# An antibody Fv against a BrnT family toxin

The target, a BrnT family toxin from Pseudomonadota: MEFEWDENKRLKTLRERKIDFVDMIDLWDDPRRQEVRDLRNNYGEPRFQTIGQSKFNIYFVVYTERVYEDGAEVIRIISARRANKKEREMYENRTFSARIVS

The starting antibody Fv: VH: EVQLVESGPALVKPTQTLTLTCSFSGFDEDDFGLYLSWIRQPPGKALEWLALIDDIIGDIYITYSSSLKTRLTISKDTSKSQVVLTMTNMDPVDTATYYCARALIDLQQGSVAFGLWGRGTLVTVSS VL: QPVLTQPPSASGTPGQRVTISCSGSSSYIGSGTISWYQQVPGTAPKLLIYGNSNRLSGVPDRFSGSKSATSASLAISGLQSEDEADYYCAAYDSSLSDPTVFGGGTKLTVL

Backbone model:
């Protein structure tokens, strides 16, 4: 599994939120990670939301999947923040994939 | 409480540019995204969707009504908690109550509906 | 002409069941999702039903929604005088150039 991102976006997120996209790779090793495909807009590529653990904290990450001609699957991290209280509850209760956004 | 309040001029002359502001409050900064639409209603007539803006952790998505897109511009001022709609070349047929509305989104079903509406602001276009 | 067609009016007496239809092309109704709004004259619309059949919290269970390939319906059972209002359907499909479209509205009179 390969990961990529916009480096300027990684540095901005690290500066402003103290979150490094490099550390968000840990979420894919979390057996309790949950995800949902985001169908709210026509982005031109599939968009996903995921919630999972890195070190001692729960994070919310927006990503897309790209499949290159050689069959390589790459996860592109678009944005990240710490999960809020409601999202941490959904992580613990395994209800993230069924949520209503209002 | 989460609230949306529209503001703008009550009277506009034909050919002028209308600028409307939707001020939003009660949203948690760390909450999941902002998805707002502008919707208008001429007196005694049906609702008409105009434009949307969605913002997820700084990723902005905008779409306009296909029939009005050359006249519309929507933007968000995060520092002021405001969304702004501009509509050029106003005409008397554009007389309507203008609403801003926030979406309710069921991600699993892929549905969008307007769960929270402002009170609306009447804009009259007349000489 | 609205892409979604609703009857311009409907009526019933207290206690009756009334249905309001919303018809359109399979590209909006068939592939999209339907929501329903109530509008009391002089006020903003209020969401009743989203995702074809889900009631918004606080909406009485006498309101229900359903959908087929080219048609959707709002049903109101146990009709009450406060149900007198305008009712709008809307379709949502992010793949279309206009992702949201509204029906022409139905004026419901309670006799």

The site combined a target loop, running from D38 to Y43, with strand residues such as F60 and R81, helical residues near the N-terminus, and the tail ending at S102. It was rich in arginine, with hydrophobic patches between the charges. All three heavy-chain CDR loops touched it, as did light-chain CDR-L3. Numbering here is sequential along each chain.

Every structure and every effect on binding was computed rather than measured. Each variant was made from, and compared with, the best design so far, called the template.

## The heavy-chain loops around target R40

Consider heavy-chain D54Y with heavy-chain A103T. Relative to the starting template, predicted affinity was greatly lowered. In CDR-H2, D54 had formed a salt bridge with target R40 and a hydrogen bond with target N41, while A103 in CDR-H3 only grazed the target's tail. The variant could not be placed reliably on the target, so its contacts were unknown. Exchanging a charge partner of arginine for a bulky neutral ring was a plausible cause, although neither replacement was tested alone.

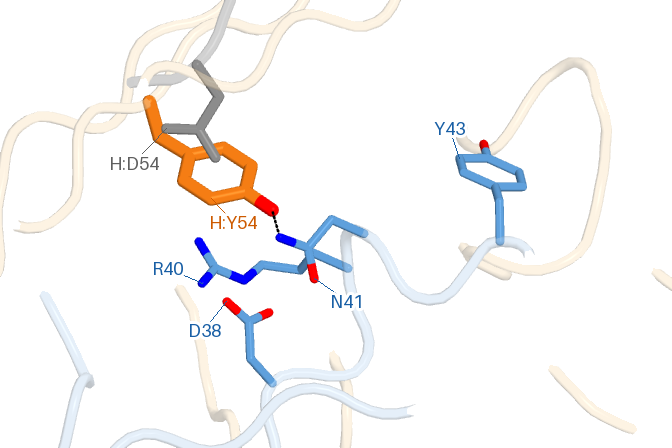
Heavy-chain D54Y, with the old side chain in gray, the new one in orange, and target D38, R40, N41 and Y43 in blue. Here and below, any dashes link polar atoms that lie close in one sampled model; the description keeps to bonds found in a majority of the models.

With heavy-chain I56Y and I57F introduced, modelled affinity fell. The tyrosine kept the packing of position 56 against target R40, reached target Q49, F60 and V62, and hydrogen-bonded to Q49. The phenylalanine retained only target R81, where isoleucine had also met F60 and S79, and heavy-chain D30 lost its backbone hydrogen bond to target R81. Two adjacent rings may have crowded this stretch of CDR-H2.

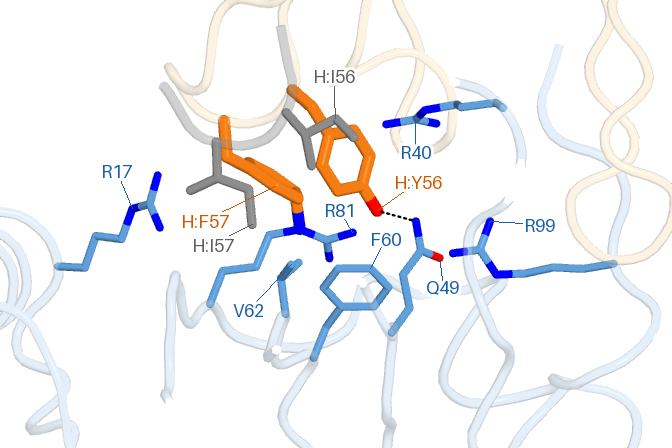
Heavy-chain I56Y and I57F with target R40, Q49, F60, V62 and R81.

The CDR-H3 pair, heavy-chain A103I and I105F, was unfavorable for predicted binding. Position 103 remained at the fringe of the target's tail. Position 105 kept its contact with target R40 and its backbone hydrogen bond with target V101, and now also packed against that valine. Heavy-chain L107 exchanged target V101 for R40, and light-chain Y50 reached target I100. These contacts did not readily explain the decline.

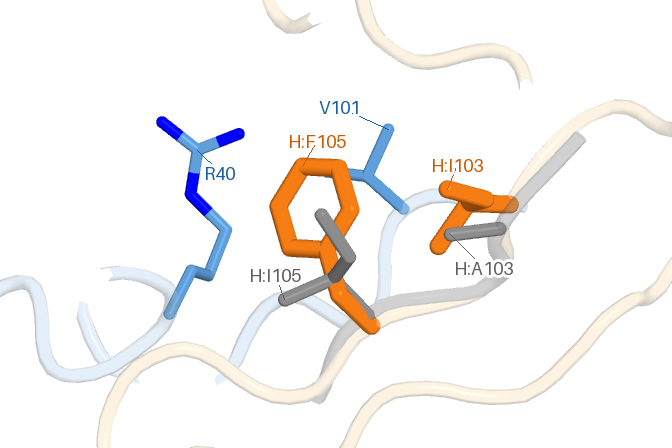
Heavy-chain I105F and A103I with target R40 and V101.

## The target's N-terminal helix and the rim of the site

The next variant carried heavy-chain D30E and G58D, and the computed outcome was an improvement in binding. In CDR-H1, the longer E30 kept the backbone hydrogen bond to target R81, packed against it, and formed a salt bridge with target R17. In CDR-H2, glycine had made no lasting contact, whereas D58 paired with target K12 and R17, despite the like charge of target E16 nearby.

Heavy-chain D59 also switched its salt bridge from target K9 to R47, while heavy-chain F32 and I57 gained contacts with target K86 and A80, respectively. Better charge pairing probably helped, though the credit could not be divided. This variant became the template.

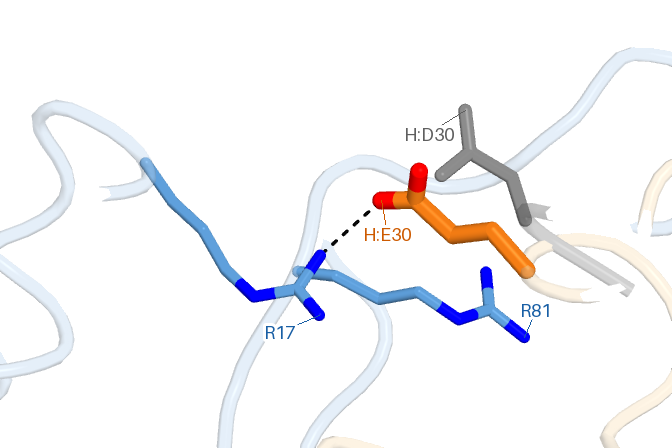
Heavy-chain D30E with target R17 and R81.

Heavy-chain E30Y with heavy-chain Q109I made predicted binding no different to speak of. Tyrosine kept the backbone hydrogen bond to target R81 but gave up the packing there and the salt bridge with target R17. Position 109 in CDR-H3 only brushed target L39 in either form. That salt bridge therefore seemed dispensable, unless the second replacement compensated. The template was retained.

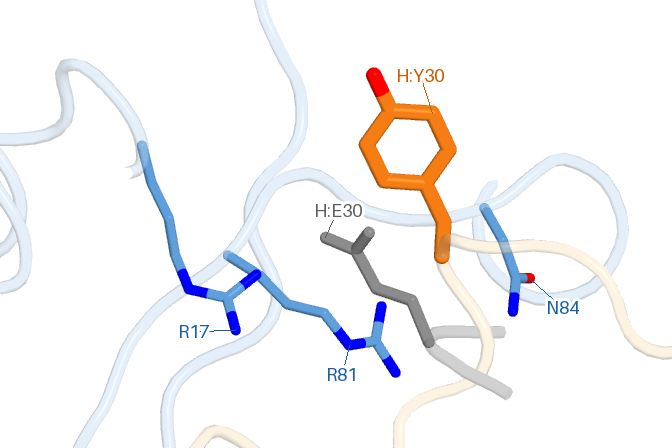
Heavy-chain E30Y with target R17, R81 and N84.

Consider next heavy-chain R102E with light-chain S94G, which sharply lowered expected affinity. The arginine in CDR-H3 had hydrogen-bonded to the backbone of target S102, but glutamate found no stable partner. The serine in CDR-L3 had rested against target N41, which glycine hardly reached. Heavy-chain F32 also lost target K86. Reversing a charge beside the target's C-terminus could have been costly, as could loosening the light-chain loop.

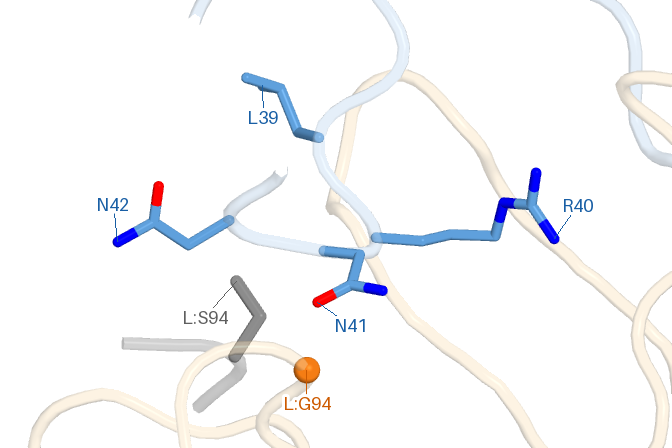
Light-chain S94G with target L39, R40, N41 and N42.

With heavy-chain D58Y and light-chain S94N introduced, predicted affinity fell steeply. The tyrosine gave up the salt bridges with target K12 and R17 for packing against K12, a hydrogen bond to target E16 and a backbone hydrogen bond to target K9. The asparagine stayed against target N41 and added hydrogen bonds to the backbone of target L39 and N41. Heavy-chain I57, however, lost target F60 and A80. The new hydrogen bonds apparently could not repay the lost charge pairing and hydrophobic contact.

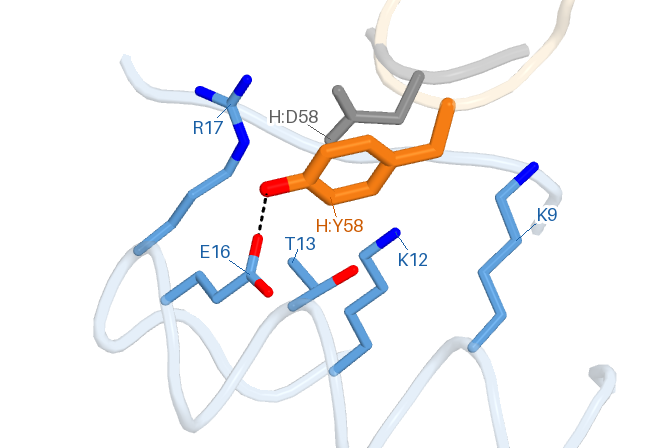
Heavy-chain D58Y with target K9, K12, E16 and R17.

The effect of heavy-chain E30W and V112W on modelled binding was unfavorable. At position 30, tryptophan only skimmed target R17 and R81, losing the salt bridge, the packing and even the backbone hydrogen bond that tyrosine had kept. In CDR-H3, where valine had scarcely met target R40, W112 packed against it and hydrogen-bonded to its backbone and to target N41. Heavy-chain Y35 and D54 gained packing too. Either the losses outweighed these gains or the large rings fitted poorly.

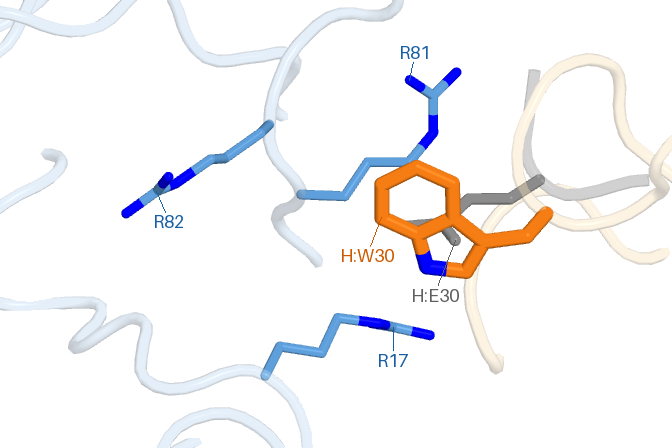
Heavy-chain E30W with target R17, R81 and R82.

## CDR-H1 and the centre of the site

A single replacement was made, heavy-chain G33E, and predicted binding improved. Glycine had held no steady contact. Glutamate formed salt bridges with target R40 and R99 and lay against target V101. Placing a carboxylate within reach of two arginines seemed to outweigh both the nearby negative charge of target E87 and the packing lost by heavy-chain F32, L107 and Q108. The replacement joined the template.

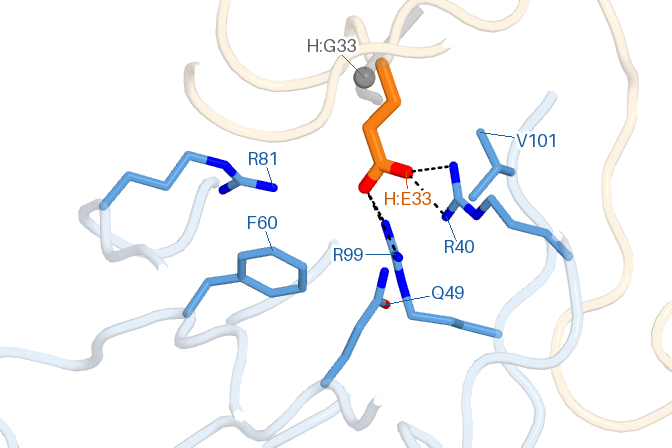
Heavy-chain G33E with target R40, Q49, R99 and V101.

Heavy-chain Y35Q with light-chain D93Q made computed binding stronger. The tyrosine had packed against target R40, which the glutamine barely reached, and light-chain position 93 had no persistent target contact before or after. Elsewhere, heavy-chain E29 settled against target N84 and K85 and hydrogen-bonded to the K85 backbone. Heavy-chain D31 lost a hydrogen bond to target N84, and heavy-chain I105 lost packing against target V101. The benefit may have been indirect, perhaps through a shift of CDR-H1, and could be assigned to neither replacement alone. Both were carried forward.

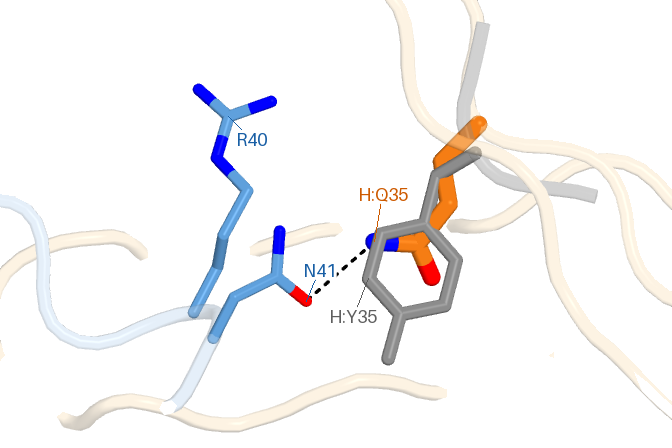
Heavy-chain Y35Q with target R40 and N41.

Consider heavy-chain E33V. Against this new template, predicted affinity was lowered. Short and uncharged, valine lost the salt bridges with target R40 and R99, the packing against target V101, and a hydrogen bond that glutamate by now made to target Q49. Heavy-chain D31 also lost its contacts with target R17 and R81. New packing by heavy-chain L107 and light-chain Y92 evidently did not make up for the missing acid.

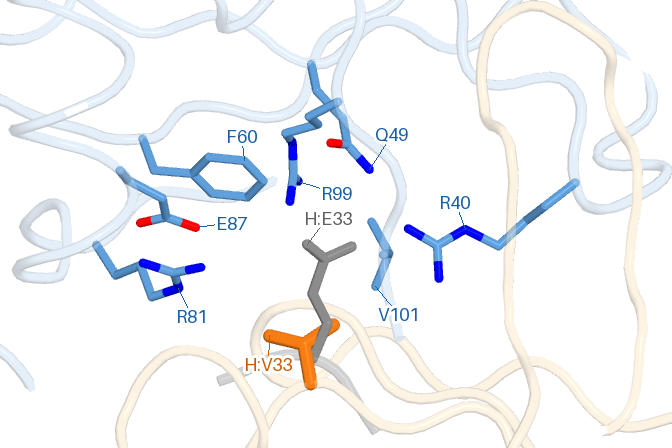
Heavy-chain E33V with target R40, Q49, E87, R99 and V101.

## The side chains of CDR-H2

With heavy-chain D58Y introduced alone, modelled affinity fell. In this template the aspartate paired with target R17. Tyrosine instead lay against target K12 and R17 and again made hydrogen bonds to target K9 and E16. Although it removed the like charge beside E16, the salt bridge appeared to be worth more. This isolated a cost at position 58, without showing how much of the earlier, larger drop had come from light-chain S94N.

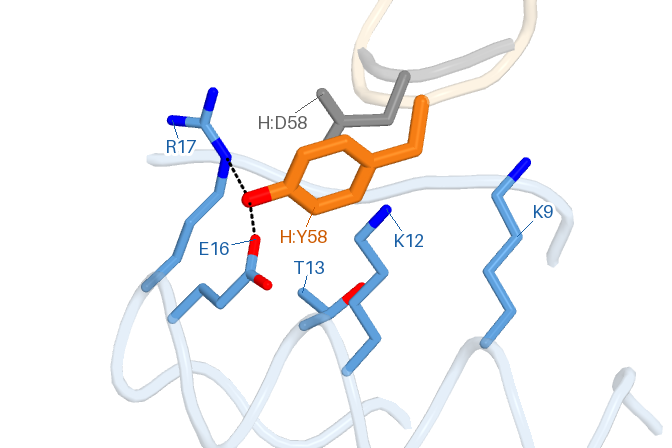
Heavy-chain D58Y with target K9, K12, T13, E16 and R17.

Heavy-chain Y61H was unfavorable for expected binding. Tyrosine had stretched along target N41, N42 and Y43 and hydrogen-bonded to the N42 backbone. Histidine kept only the N41 contact. The smaller ring was probably too short to cover this loop, and extra packing of heavy-chain I105 and L107 against target V101 did not offset the loss.

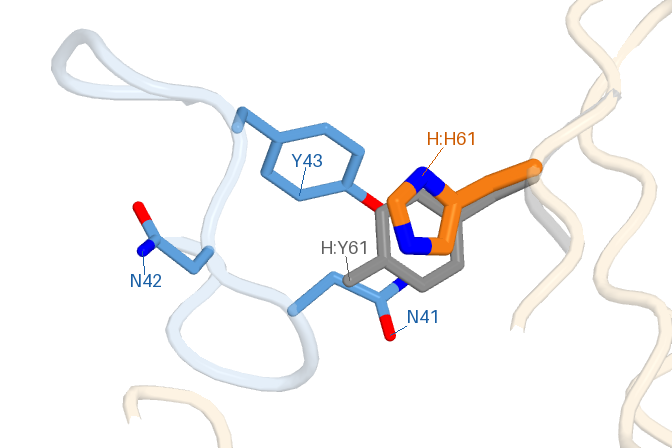
Heavy-chain Y61H with target N41, N42 and Y43.

Two replacements were made, heavy-chain I57W and light-chain S94R, and the predicted outcome was a decline in binding. Isoleucine had fitted against target F60, S79, A80 and R81, whereas tryptophan met only target R17 and R81. The light-chain arginine extended its packing from target N41 to L39 and R40 and hydrogen-bonded to the L39 backbone. Heavy-chain E29 lost target N84 and K85. Like phenylalanine before it, tryptophan seemed ill suited to the patch at target F60, though added positive charge near target R40 might also have hurt.

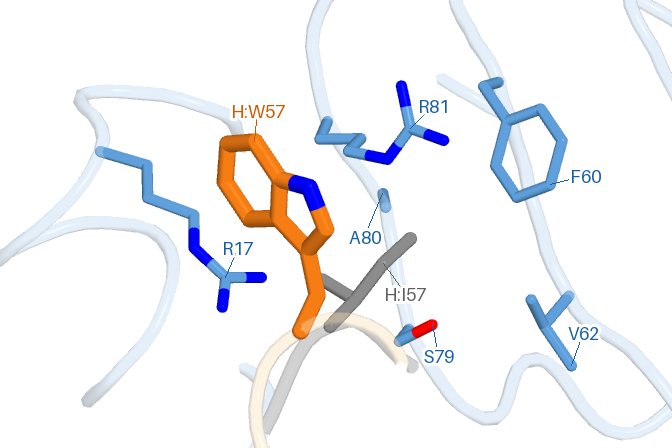
Heavy-chain I57W with target R17, F60, S79, A80 and R81.

## The neighbours of target R40 and V101

Heavy-chain E33G, a return to the starting residue, made computed binding weaker. The contacts of this position with target R40, Q49, R99 and V101 vanished, and heavy-chain E29 again let go of target N84 and K85. Since both glycine and valine fell short as single replacements, the reach and charge of glutamate were the likely source of its advantage.

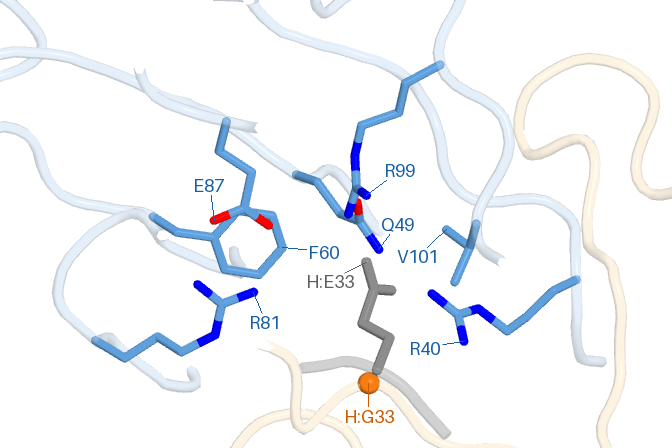
Heavy-chain E33G with target R40, Q49, R99 and V101.

With heavy-chain I105V introduced, predicted affinity held roughly steady. Valine preserved both the packing against target R40 and the backbone-to-backbone hydrogen bond with target V101. The extra carbon of isoleucine thus appeared to contribute little, and the template stayed as it was.

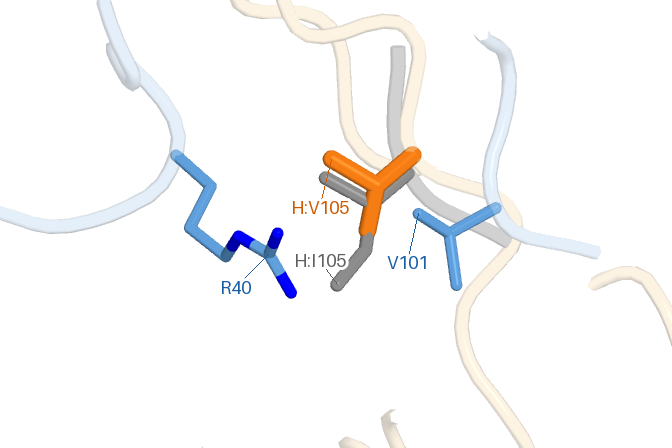
Heavy-chain I105V with target R40 and V101.

Consider heavy-chain I56N with light-chain Y92W. Modelled affinity was far below that of the template. Asparagine lost the packing of isoleucine against target R40, and tryptophan lost the hydrogen bond from tyrosine to the backbone of the same residue. CDR-H1 contacts also shifted, with heavy-chain E30 taking up target N84 as heavy-chain E29 released it and K85. Removing two supports from one arginine might explain the size of the drop, but their shares were unknown.

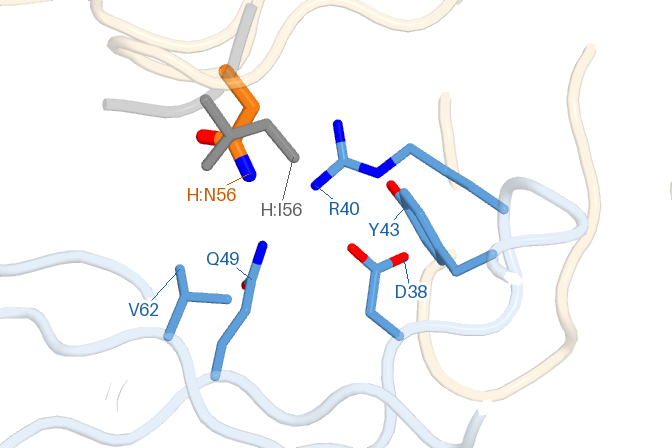
Heavy-chain I56N with target D38, R40, Y43, Q49 and V62.

## The whole interface

The best design carried heavy-chain D30E, G33E, Y35Q and G58D with light-chain D93Q. It was predicted to bind far better than the starting Fv, and its interface was modelled with confidence.

Its sequence: VH: EVQLVESGPALVKPTQTLTLTCSFSGFDEEDFELQLSWIRQPPGKALEWLALIDDIIDDIYITYSSSLKTRLTISKDTSKSQVVLTMTNMDPVDTATYYCARALIDLQQGSVAFGLWGRGTLVTVSS VL: QPVLTQPPSASGTPGQRVTISCSGSSSYIGSGTISWYQQVPGTAPKLLIYGNSNRLSGVPDRFSGSKSATSASLAISGLQSEDEADYYCAAYQSSLSDPTVFGGGTKLTVL

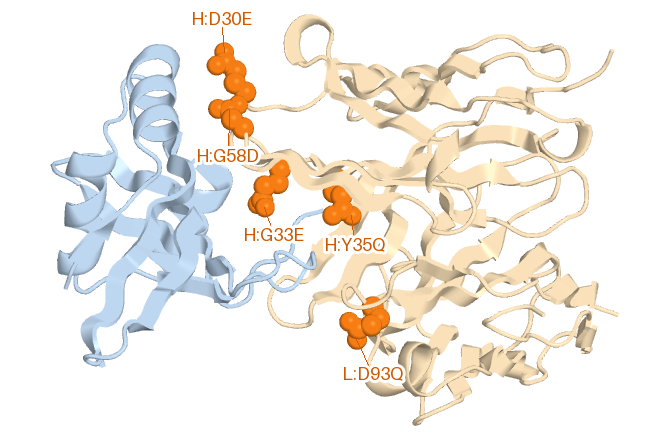
The final complex, with the target in pale blue, the binder in pale orange, and side chains that differ from the start as orange spheres.

The predictions favored acidic side chains placed within reach of the target's arginines. The clearest cases were heavy-chain E33, facing target R40 and R99, and heavy-chain D58, facing target R17. Heavy-chain D31, D54 and D59 made further salt bridges, although none was tested alone. An acid at heavy-chain position 30 seemed less important.

Around target R40, the predictions favored keeping heavy-chain D54, a branched hydrophobic residue at heavy-chain position 56, and light-chain Y92 and S94. Heavy-chain I57 suited the patch at target F60. All of these preferences rested on paired replacements. Single replacements supported tyrosine at heavy-chain position 61, along target N41 to Y43, and allowed either isoleucine or valine at heavy-chain position 105, whose backbone held the target's tail alongside heavy-chain R102.

The predictions argued against trading the acids at heavy-chain positions 33 and 58 for neutral residues. Less directly, they disfavored aromatic rings at heavy-chain positions 54, 56, 57 and 105, and a reversed charge at heavy-chain position 102. Larger side chains often added contacts while predicted binding declined, so matching charge and shape was the better guide on this target.